A phenylalanine on a loop of the bacterial ribosomal silencing factor RsfS stood out at the site addressed by a 117-residue nanobody. Other aromatic residues lay nearby, along with a stretch of sheet bearing both hydrophobic and charged side chains. All structures and binding outcomes described here were computed, and none was measured.

Target sequence: MTQIHDPVRLTPQELARLAAETAADAMATDIQVLDLTRFTPFFDLFVVCTADNTRQLRALVTHLSEALDEAGATQLRVEGEPETGWVILDYGSVVIHLFTPDQRSYYRLEEHWASAPRVLVIQ

Starting nanobody sequence: EVQLVESGGGLVQPGRSLTLSCAASGSIFRLNMMGWYRQAPGKQRELVAAIFLFSTEYADSVKGRFTISRDNAKNSIYLQMNSLRPEDTALYYCARFGPDDSDVAYWGQGTQVTVSS

This is the structural model for those sequences.
């Protein structure tokens, strides 16, 4: 066995679970992981989370980015600013949507994907 | 009501470039899959390029020559068309997909691109 210590890349499912659990540990709420693989070729999973306010949203962005980087995930981009109430963290096949409550209710992202399986839900 | 307004079409020589623009109404533009379709005379409307968030897809006939992009602040998508060929001549339509991104829900009126000597 010549490569037993090769870095193990996270699968999309492992990455999404880590993101959801990290967000929950940081006191995010209403966390859902949506499986989009039957609906679009662009992404495998969306992780959707709610932060109480823009201050918590900003902290959550930092915390998730650091935790996922330490786990070996490559963040491709960050879209949006915490003060807008909706930030997107792009990891390629996994996309993390962070909302304040008012923006979560306004956009209703999970209703757009009403048919997509929810493979993880954390209240 | 969703409105899609294309612009940037015109007459150009083969090998030249054009940029098409599509302005979309509505503040929830970021959530929708958007695309460019084209229809040449006597042909069916065909997908040219699609974009969802940051991911893109292209028809084989335009890969490497066309680039779709998105500007969420302007609620706009663009199609950069390089190395244009006579067979790219068509009416180009902006499209916004509906729920679950299964079908196009809204079409623009179209902008004509003509590639001719």
């Amino acid at each position: 066995m010549t490569q037993i210590h090769d870095p193990v890349r996270l699968t999309p499912q492992e990455l999404a679970r880590l993101a959801a659990e990290t967000a929950a540990d940081a006191m995010a709420t209403d966390i859902q992981v949506l499986d989009l693989t039957r609906f679009t070729p662009f992404f495998d999973l969306f992780v959707v989370c709610t932060a109480d306010n823009t201050r918590q949203l900003r902290a959550l962005v930092t915390h998730l980015s650091e935790a996922l980087d330490e786990a070996g995930a490559t963040q491709l981009r960050v879209e949006g600013e915490p003060e807008t109430g909706w930030v997107i963290l792009d990891y390629g096949s996994v996309v993390i949507h962070l909302f304040t409550p008012d923006q979560r209710s306004y956009y209703r992202l999970e209703e757009h994907w009403a048919s997509a399986p929810r493979v993880l839900v954390i209240q | 009501e969703v409105q899609l307004v294309e612009s940037g079409g015109g007459l150009v020589q083969p090998g030249r470039s054009l940029t098409l623009s599509c302005a979309a109404s509505g503040s929830i533009f970021r959530l929708n899959m958007m695309g460019w379709y084209r229809q040449a005379p006597g042909k069916q409307r065909e997908l040219v390029a699609a974009i969802f968030l940051f991911s893109t897809e292209y028809a084989d006939s335009v890969k490497g020559r066309f680039t779709i992009s998105r500007d969420n602040a302007k609620n706009s998508i663009y199609l950069q068309m390089n190395s244009l060929r006579p067979e790219d001549t068509a009416l180009y339509y902006c499209a916004r997909f509906g729920p679950d991104d299964s079908d196009v829900a809204y079409w623009g009126q179209g902008t004509q691109v003509t590639v001719s000597s």

Residues were numbered sequentially along each chain, without an antibody scheme. In the starting model, the nanobody's CDR1 lay against target Trp86, Ile88, Tyr107 and Leu109 and reached Phe42, the loop phenylalanine. CDR2 covered target Phe42, Phe43 and the adjoining strands, while CDR3 met target Phe39, His112, Trp113 and Ser115. Each candidate was made from, and compared with, the best design up to that point, called the reference.

Applied to the starting design, Met33Glu was predicted to disfavor binding. The CDR1 methionine had rested against target Phe42, and with glutamate the nanobody could not be placed reliably. A carboxylate was probably costly to desolvate beside an aromatic ring.

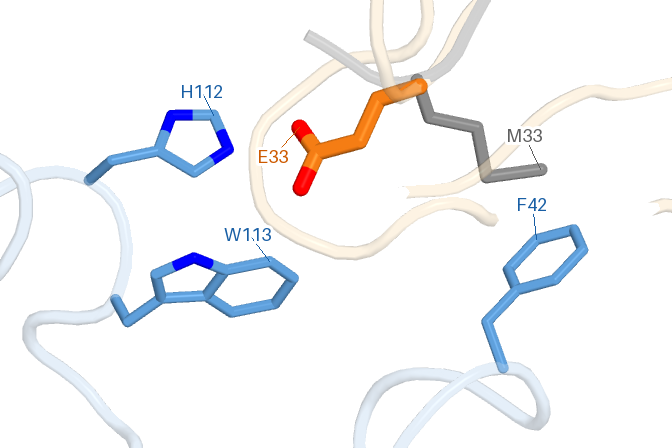
Met33Glu overlaid on the reference pose, with the old side chain in gray, the new one in orange, and target Phe42, His112 and Trp113 in blue. Dashes in these pictures mark polar contacts in a single prediction; the discussion ignores those that don't recur across predictions.

Phe54Ile, in CDR2, amounted to a downgrade in predicted binding. The ring had lain across target strand residues Arg77, Glu79, Ile88 and Asp90, whereas the candidate had no dependable binding mode. Hydrophobicity alone seemed insufficient there.

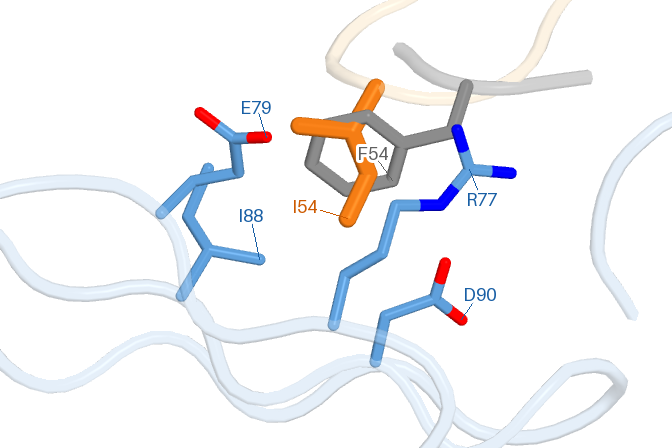
Phe54Ile with target Arg77, Glu79, Ile88 and Asp90.

For Phe52Tyr, the predicted outcome was a gain of affinity. This CDR2 ring stayed among target Phe42, Phe43, Phe46 and Trp113, lost contact with Thr40 and formed a hydrogen bond to Trp113. Binder Phe54 also reached target Val95. The hydroxyl plausibly added a polar anchor while preserving the aromatic packing, and the candidate became the reference.

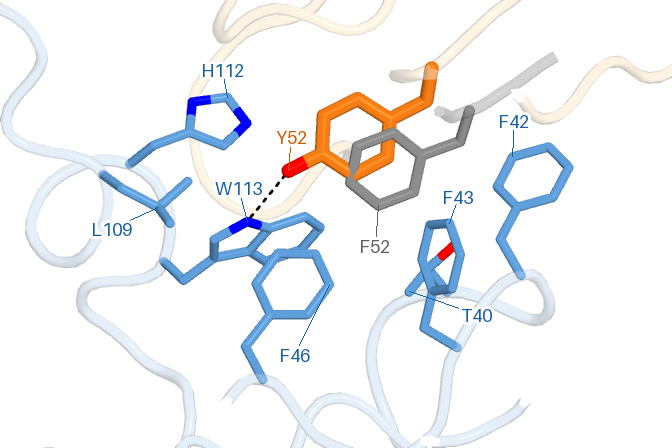
Phe52Tyr with target residues including Thr40, Phe42, Phe43, Phe46 and Trp113.

Computed affinity after Glu57Phe was essentially unaltered, and the change was not kept. Both side chains at this CDR2 position touched target Phe42, so another aromatic ring apparently offered little over the glutamate.

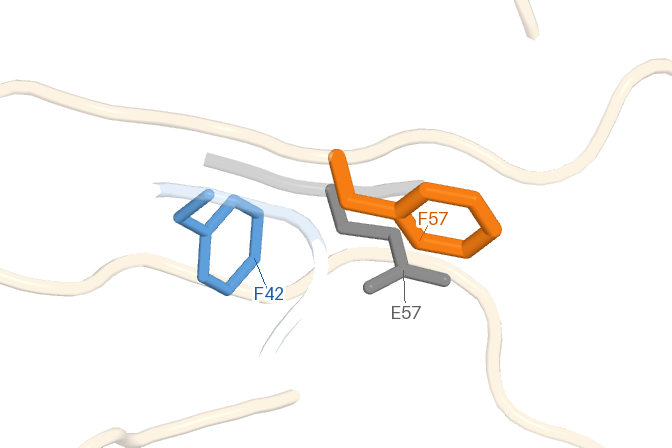
Glu57Phe beside target Phe42.

With Arg30Ile and Glu57Asn together, the modelled nanobody appeared to bind about as tightly as the reference, which was retained. In CDR1, isoleucine kept the arginine's contact with target Trp86 and added Tyr107, while binder Asn57 still met target Phe42. Neither original charge seemed essential, although opposing effects could have cancelled.

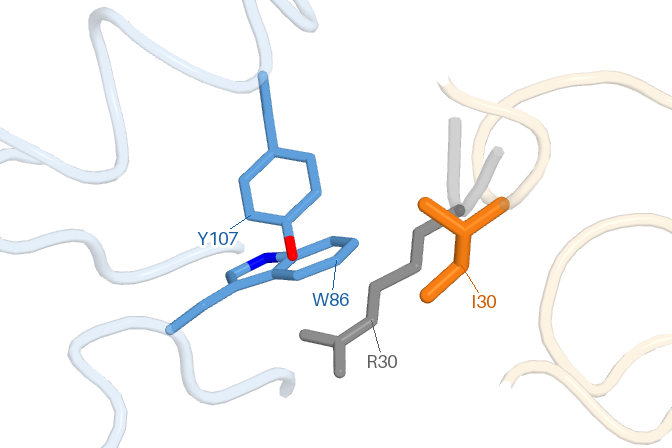
Arg30Ile with target Trp86 and Tyr107.

The complex bearing Phe54Gln was predicted to be much looser than that of the reference. The phenylalanine had spanned target Phe43, Ile88 and Val95 as well as the charged Arg77, Glu79 and Asp90. Glutamine gave no trustworthy arrangement, suggesting that covering the nonpolar surface mattered more than offering hydrogen bonds to its charged neighbors.

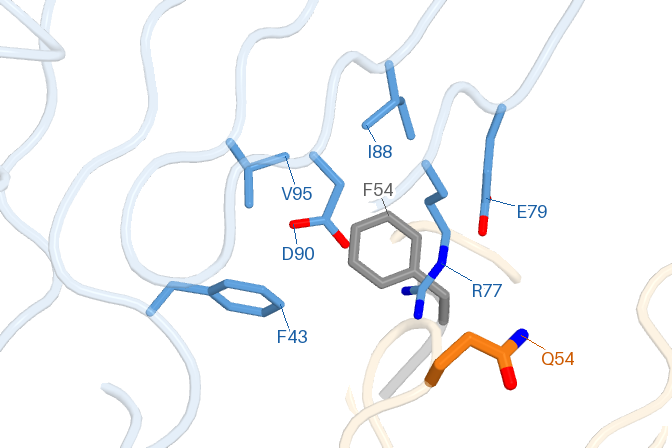
Phe54Gln with target Phe43, Arg77, Glu79, Ile88, Asp90 and Val95.

Introduced into the reference, Tyr52Arg strongly disfavored binding in the prediction. Tyrosine had nestled among target Phe42, Phe43, Phe46 and Trp113 and hydrogen-bonded to the tryptophan; with arginine, the docking became uncertain. Although arginine can stack on aromatic rings, its charge and flexibility probably suited this cluster poorly.

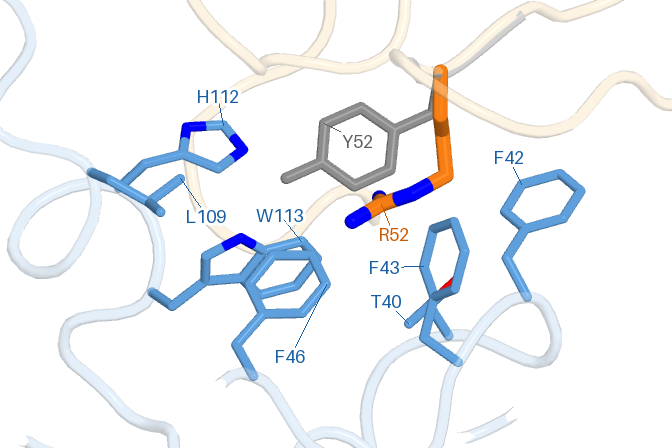
Tyr52Arg overlaid on the reference pose, with target residues including Phe42, Phe43, Phe46 and Trp113.

Leu53Ile represented a large downgrade in computed binding. The CDR2 leucine had pressed against target Phe43, and its isomer yielded no convincing complex. That contact did not explain so large an effect, though branching nearer the backbone may have disturbed the loop between binder Tyr52 and Phe54.

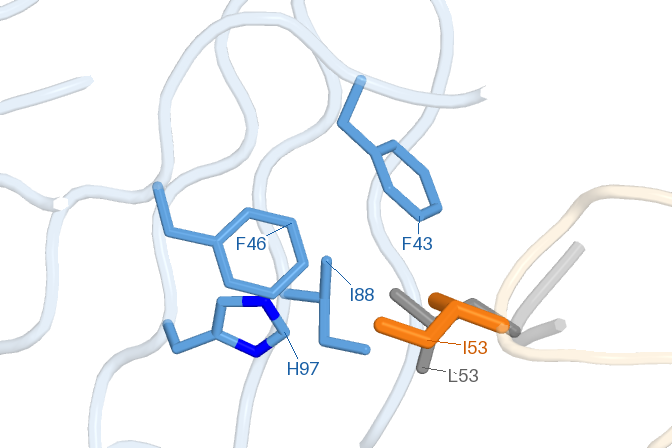
Leu53Ile with target Phe43, Phe46, Ile88 and His97.

The prediction for Arg30Ser was a large loss of affinity. Arginine had leaned on target Trp86, and the serine candidate found no well-defined position. Because isoleucine had been tolerated alongside Glu57Asn, the likelier deficiency was serine's lack of nonpolar bulk rather than its lack of charge.

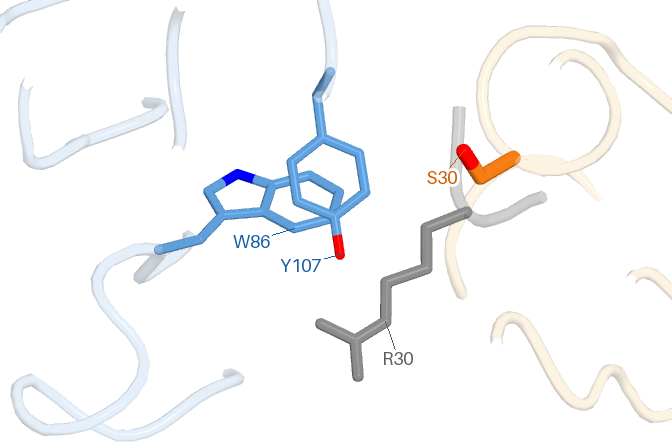
Arg30Ser with target Trp86 and Tyr107.

Expected affinity with Leu31Phe and Phe54Val was severely compromised. In CDR1, Leu31 had contacted target Trp86 and Leu109, while binder Phe54 had covered the target strands. No reliable complex emerged with both replaced. The earlier results at position 54 made valine a plausible cause, but the two effects could not be separated.

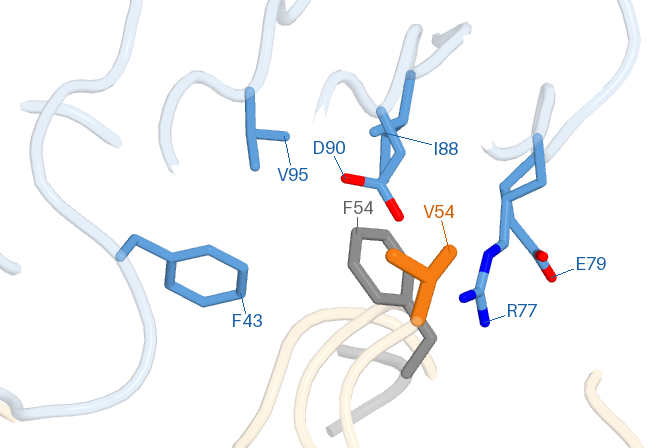
Phe54Val with target Phe43, Arg77, Glu79, Ile88, Asp90 and Val95.

With Arg30Ile and Asp101Thr, the nanobody was predicted to bind less tightly. Binder Arg30 had touched target Trp86, and Asp101 in CDR3 had hydrogen-bonded to target His112 and lain against Trp113. The candidate's own contacts were too uncertain to interpret. The earlier tolerance of Arg30Ile pointed toward the loss of the aspartate, although Asp101Thr was not tested alone.

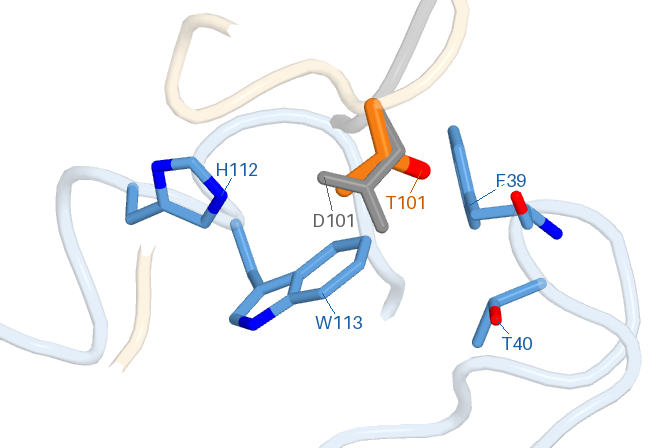
Asp101Thr overlaid on the reference pose, with target Phe39, Thr40, His112 and Trp113.

The modelled complex carrying Asp100Gly was likely looser than that of the reference. Glycine preserved the main-chain hydrogen bond from this CDR3 position to target His112, but gave up the packing against Phe39 and Ser115 and the hydrogen bonds to Ser115. Binder Asp101 also lost its hold on target His112 and Trp113, suggesting that Asp100 had steadied the loop as well as engaging the target.

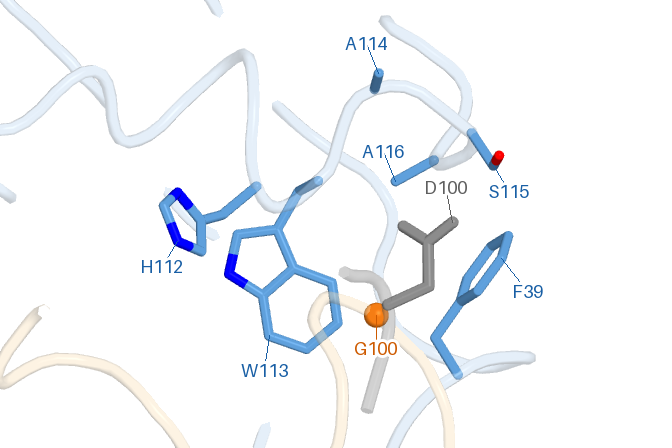
Asp100Gly with target Phe39, His112, Trp113, Ala114, Ser115 and Ala116.

Applied again, now to the reference containing Tyr52, Phe54Ile was computed to disfavor binding strongly. The ring's broad contact with target Phe43 and the strand surface around Ile88 gave way to an unresolved binding mode. A shorter, branched side chain presumably could not cover the same area.

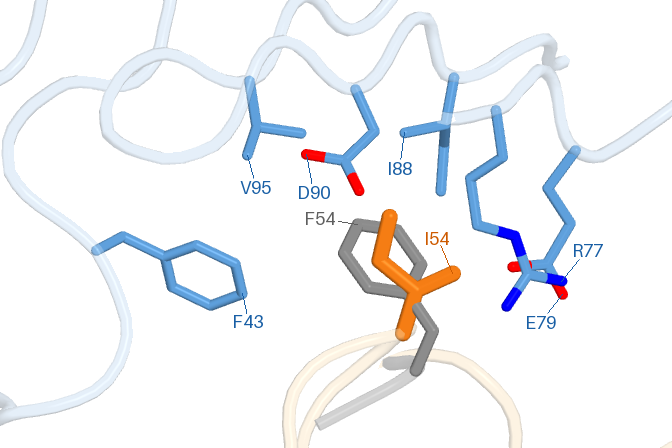
Phe54Ile with target Phe43, Arg77, Glu79, Ile88, Asp90 and Val95.

Leu31Asp counted as a downgrade in predicted binding. Leucine had sat against target Trp86 and Leu109, and the aspartate candidate could not be docked with confidence. These hydrophobic partners probably offered no compensation for burying a negative charge.

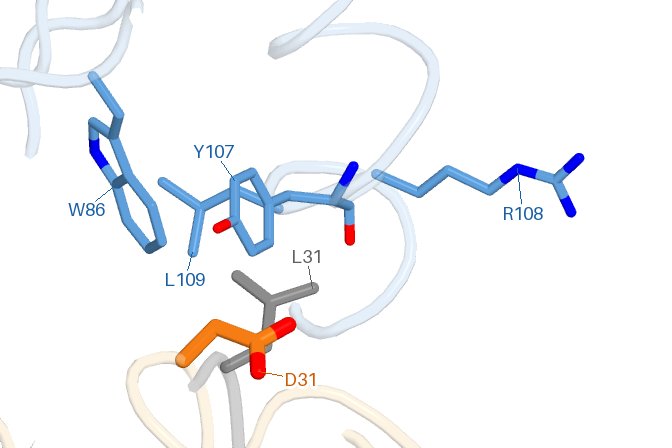
Leu31Asp with target Trp86, Tyr107, Arg108 and Leu109.

For Thr56Leu, the computed outcome was a loss of affinity. This CDR2 threonine had only grazed target Phe42, yet leucine left the nanobody's placement in doubt. Direct contacts did not account for the result; the larger side chain may have altered the shape of the loop.

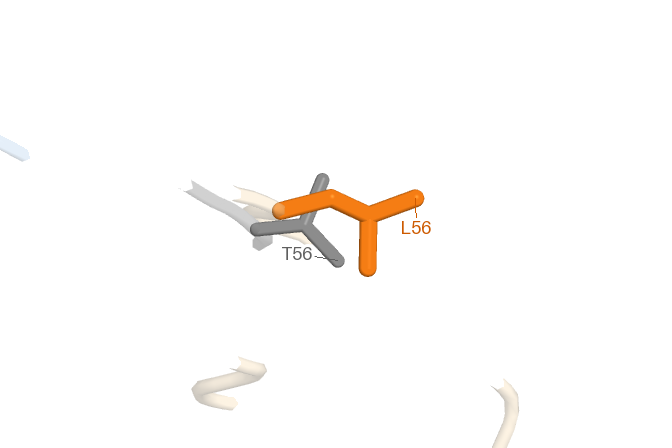
Thr56Leu, with no target residue near enough to be drawn.

Predicted affinity with Ser55Arg and Glu57Leu was improved, and both CDR2 changes entered the reference. Serine had simply touched target Phe42. Arginine lay along target Phe42 and Phe43, hydrogen-bonded to the backbone of Phe42 and Gly92, and formed a salt bridge with Asp90. Leucine maintained the glutamate's contact with target Phe42. The new interactions suggested that arginine, with its long aliphatic stem and charged tip, contributed more, but neither change was tested separately.

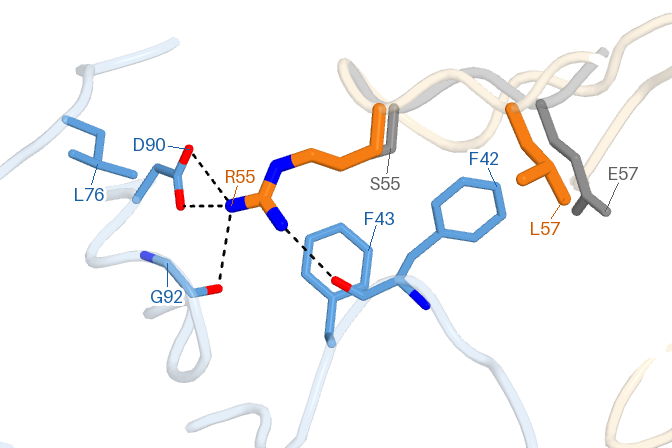
Ser55Arg and Glu57Leu with target Phe42, Phe43, Leu76, Asp90 and Gly92.

With Leu31Trp, the modelled nanobody appeared to bind less tightly. In the updated reference, leucine contacted target Trp86, Tyr107 and Leu109, and its backbone hydrogen-bonded to His112. Tryptophan kept the packing partners but lost that bond, and binder Phe54 parted from target Phe43. The bulky indole may have shifted the nanobody on the site.

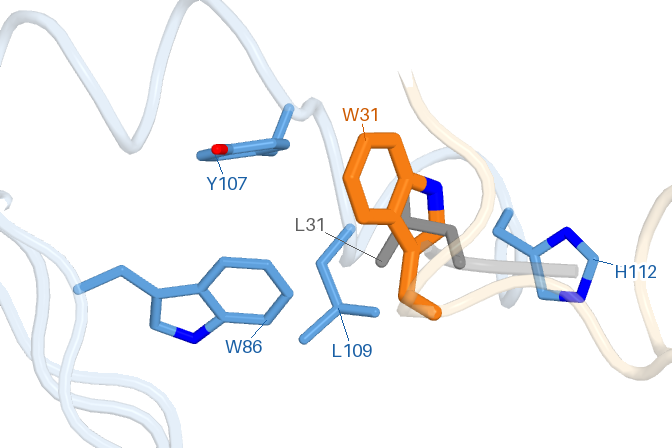
Leu31Trp with target Trp86, Tyr107, Leu109 and His112.

The complex bearing Thr56Ser was expected to be tighter, and this candidate became the reference. Serine, like threonine, merely brushed target Phe42, so the contacts offered no explanation. Together with the leucine result, this suggested that a small residue here better suited the conformation of CDR2.

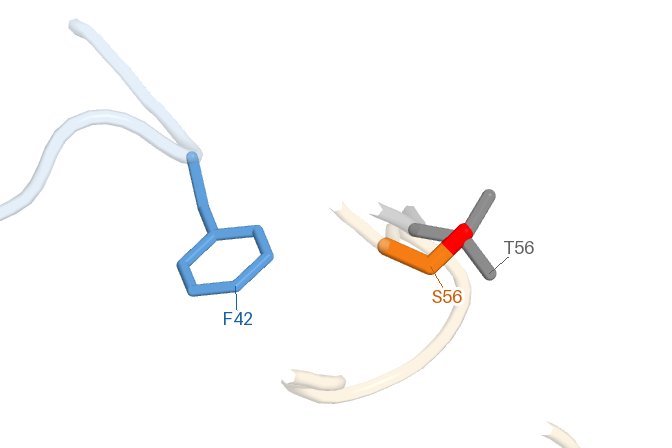
Thr56Ser near target Phe42.

Applied to that reference, Met33Ile was predicted to favor binding and was kept. Isoleucine retained the methionine's contact with target Phe42, and binder Asp101 gained contact with target Thr40. Unlike glutamate, it kept the position nonpolar, and being less flexible than methionine it may have packed at a lower entropic cost.

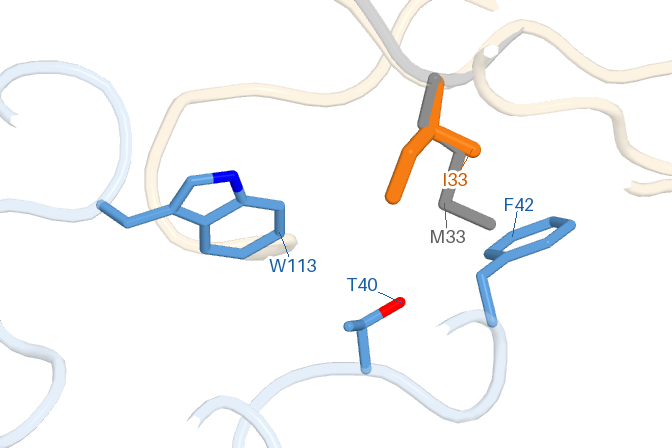
Met33Ile with target Thr40, Phe42 and Trp113.

The best design overall carried Met33Ile, Phe52Tyr, Ser55Arg, Thr56Ser and Glu57Leu. Its predicted binding was far better than that of the starting nanobody, and its interface was modelled with confidence.

Final nanobody sequence: EVQLVESGGGLVQPGRSLTLSCAASGSIFRLNIMGWYRQAPGKQRELVAAIYLFRSLYADSVKGRFTISRDNAKNSIYLQMNSLRPEDTALYYCARFGPDDSDVAYWGQGTQVTVSS

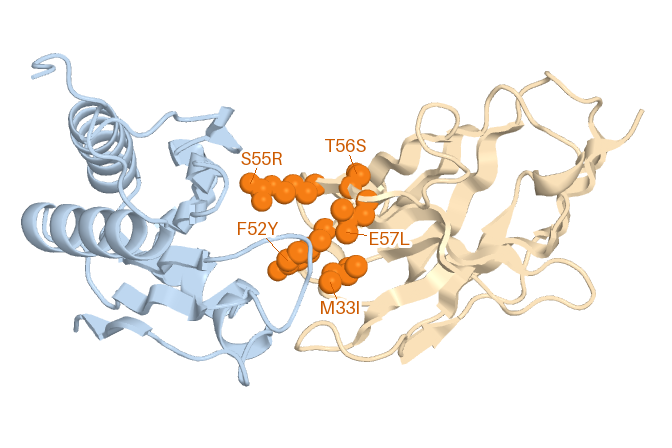
The final complex, with the target in pale blue, the nanobody in pale orange and the side chains that differ from the start as orange spheres.

Taken together, the predictions favored a binder whose CDR2 fitted closely around target Phe42 and Phe43 and onto the neighboring strands. On the binder, this meant tyrosine at 52 for aromatic packing and a hydrogen bond to target Trp113, leucine at 53, and phenylalanine at 54 to cover the sheet. Arginine at 55, introduced with leucine at 57, reached target Asp90 and nearby backbone groups. Binder position 56 did best with a small serine, whereas 57 accepted varied side chains.

In CDR1, the predictions favored enough aliphatic bulk at 30 to meet target Trp86, a medium-sized leucine at 31, and isoleucine at 33 against target Phe42. In CDR3, they favored keeping Asp100 and, less certainly, Asp101 for polar contacts with the target around His112 to Ser115 and Thr40. They weighed against charged side chains at binder positions 31, 33 and 52, added bulk at 31 or 56, truncation at 30 or 100, branching next to the backbone at 53, and loss of the aromatic ring at 54.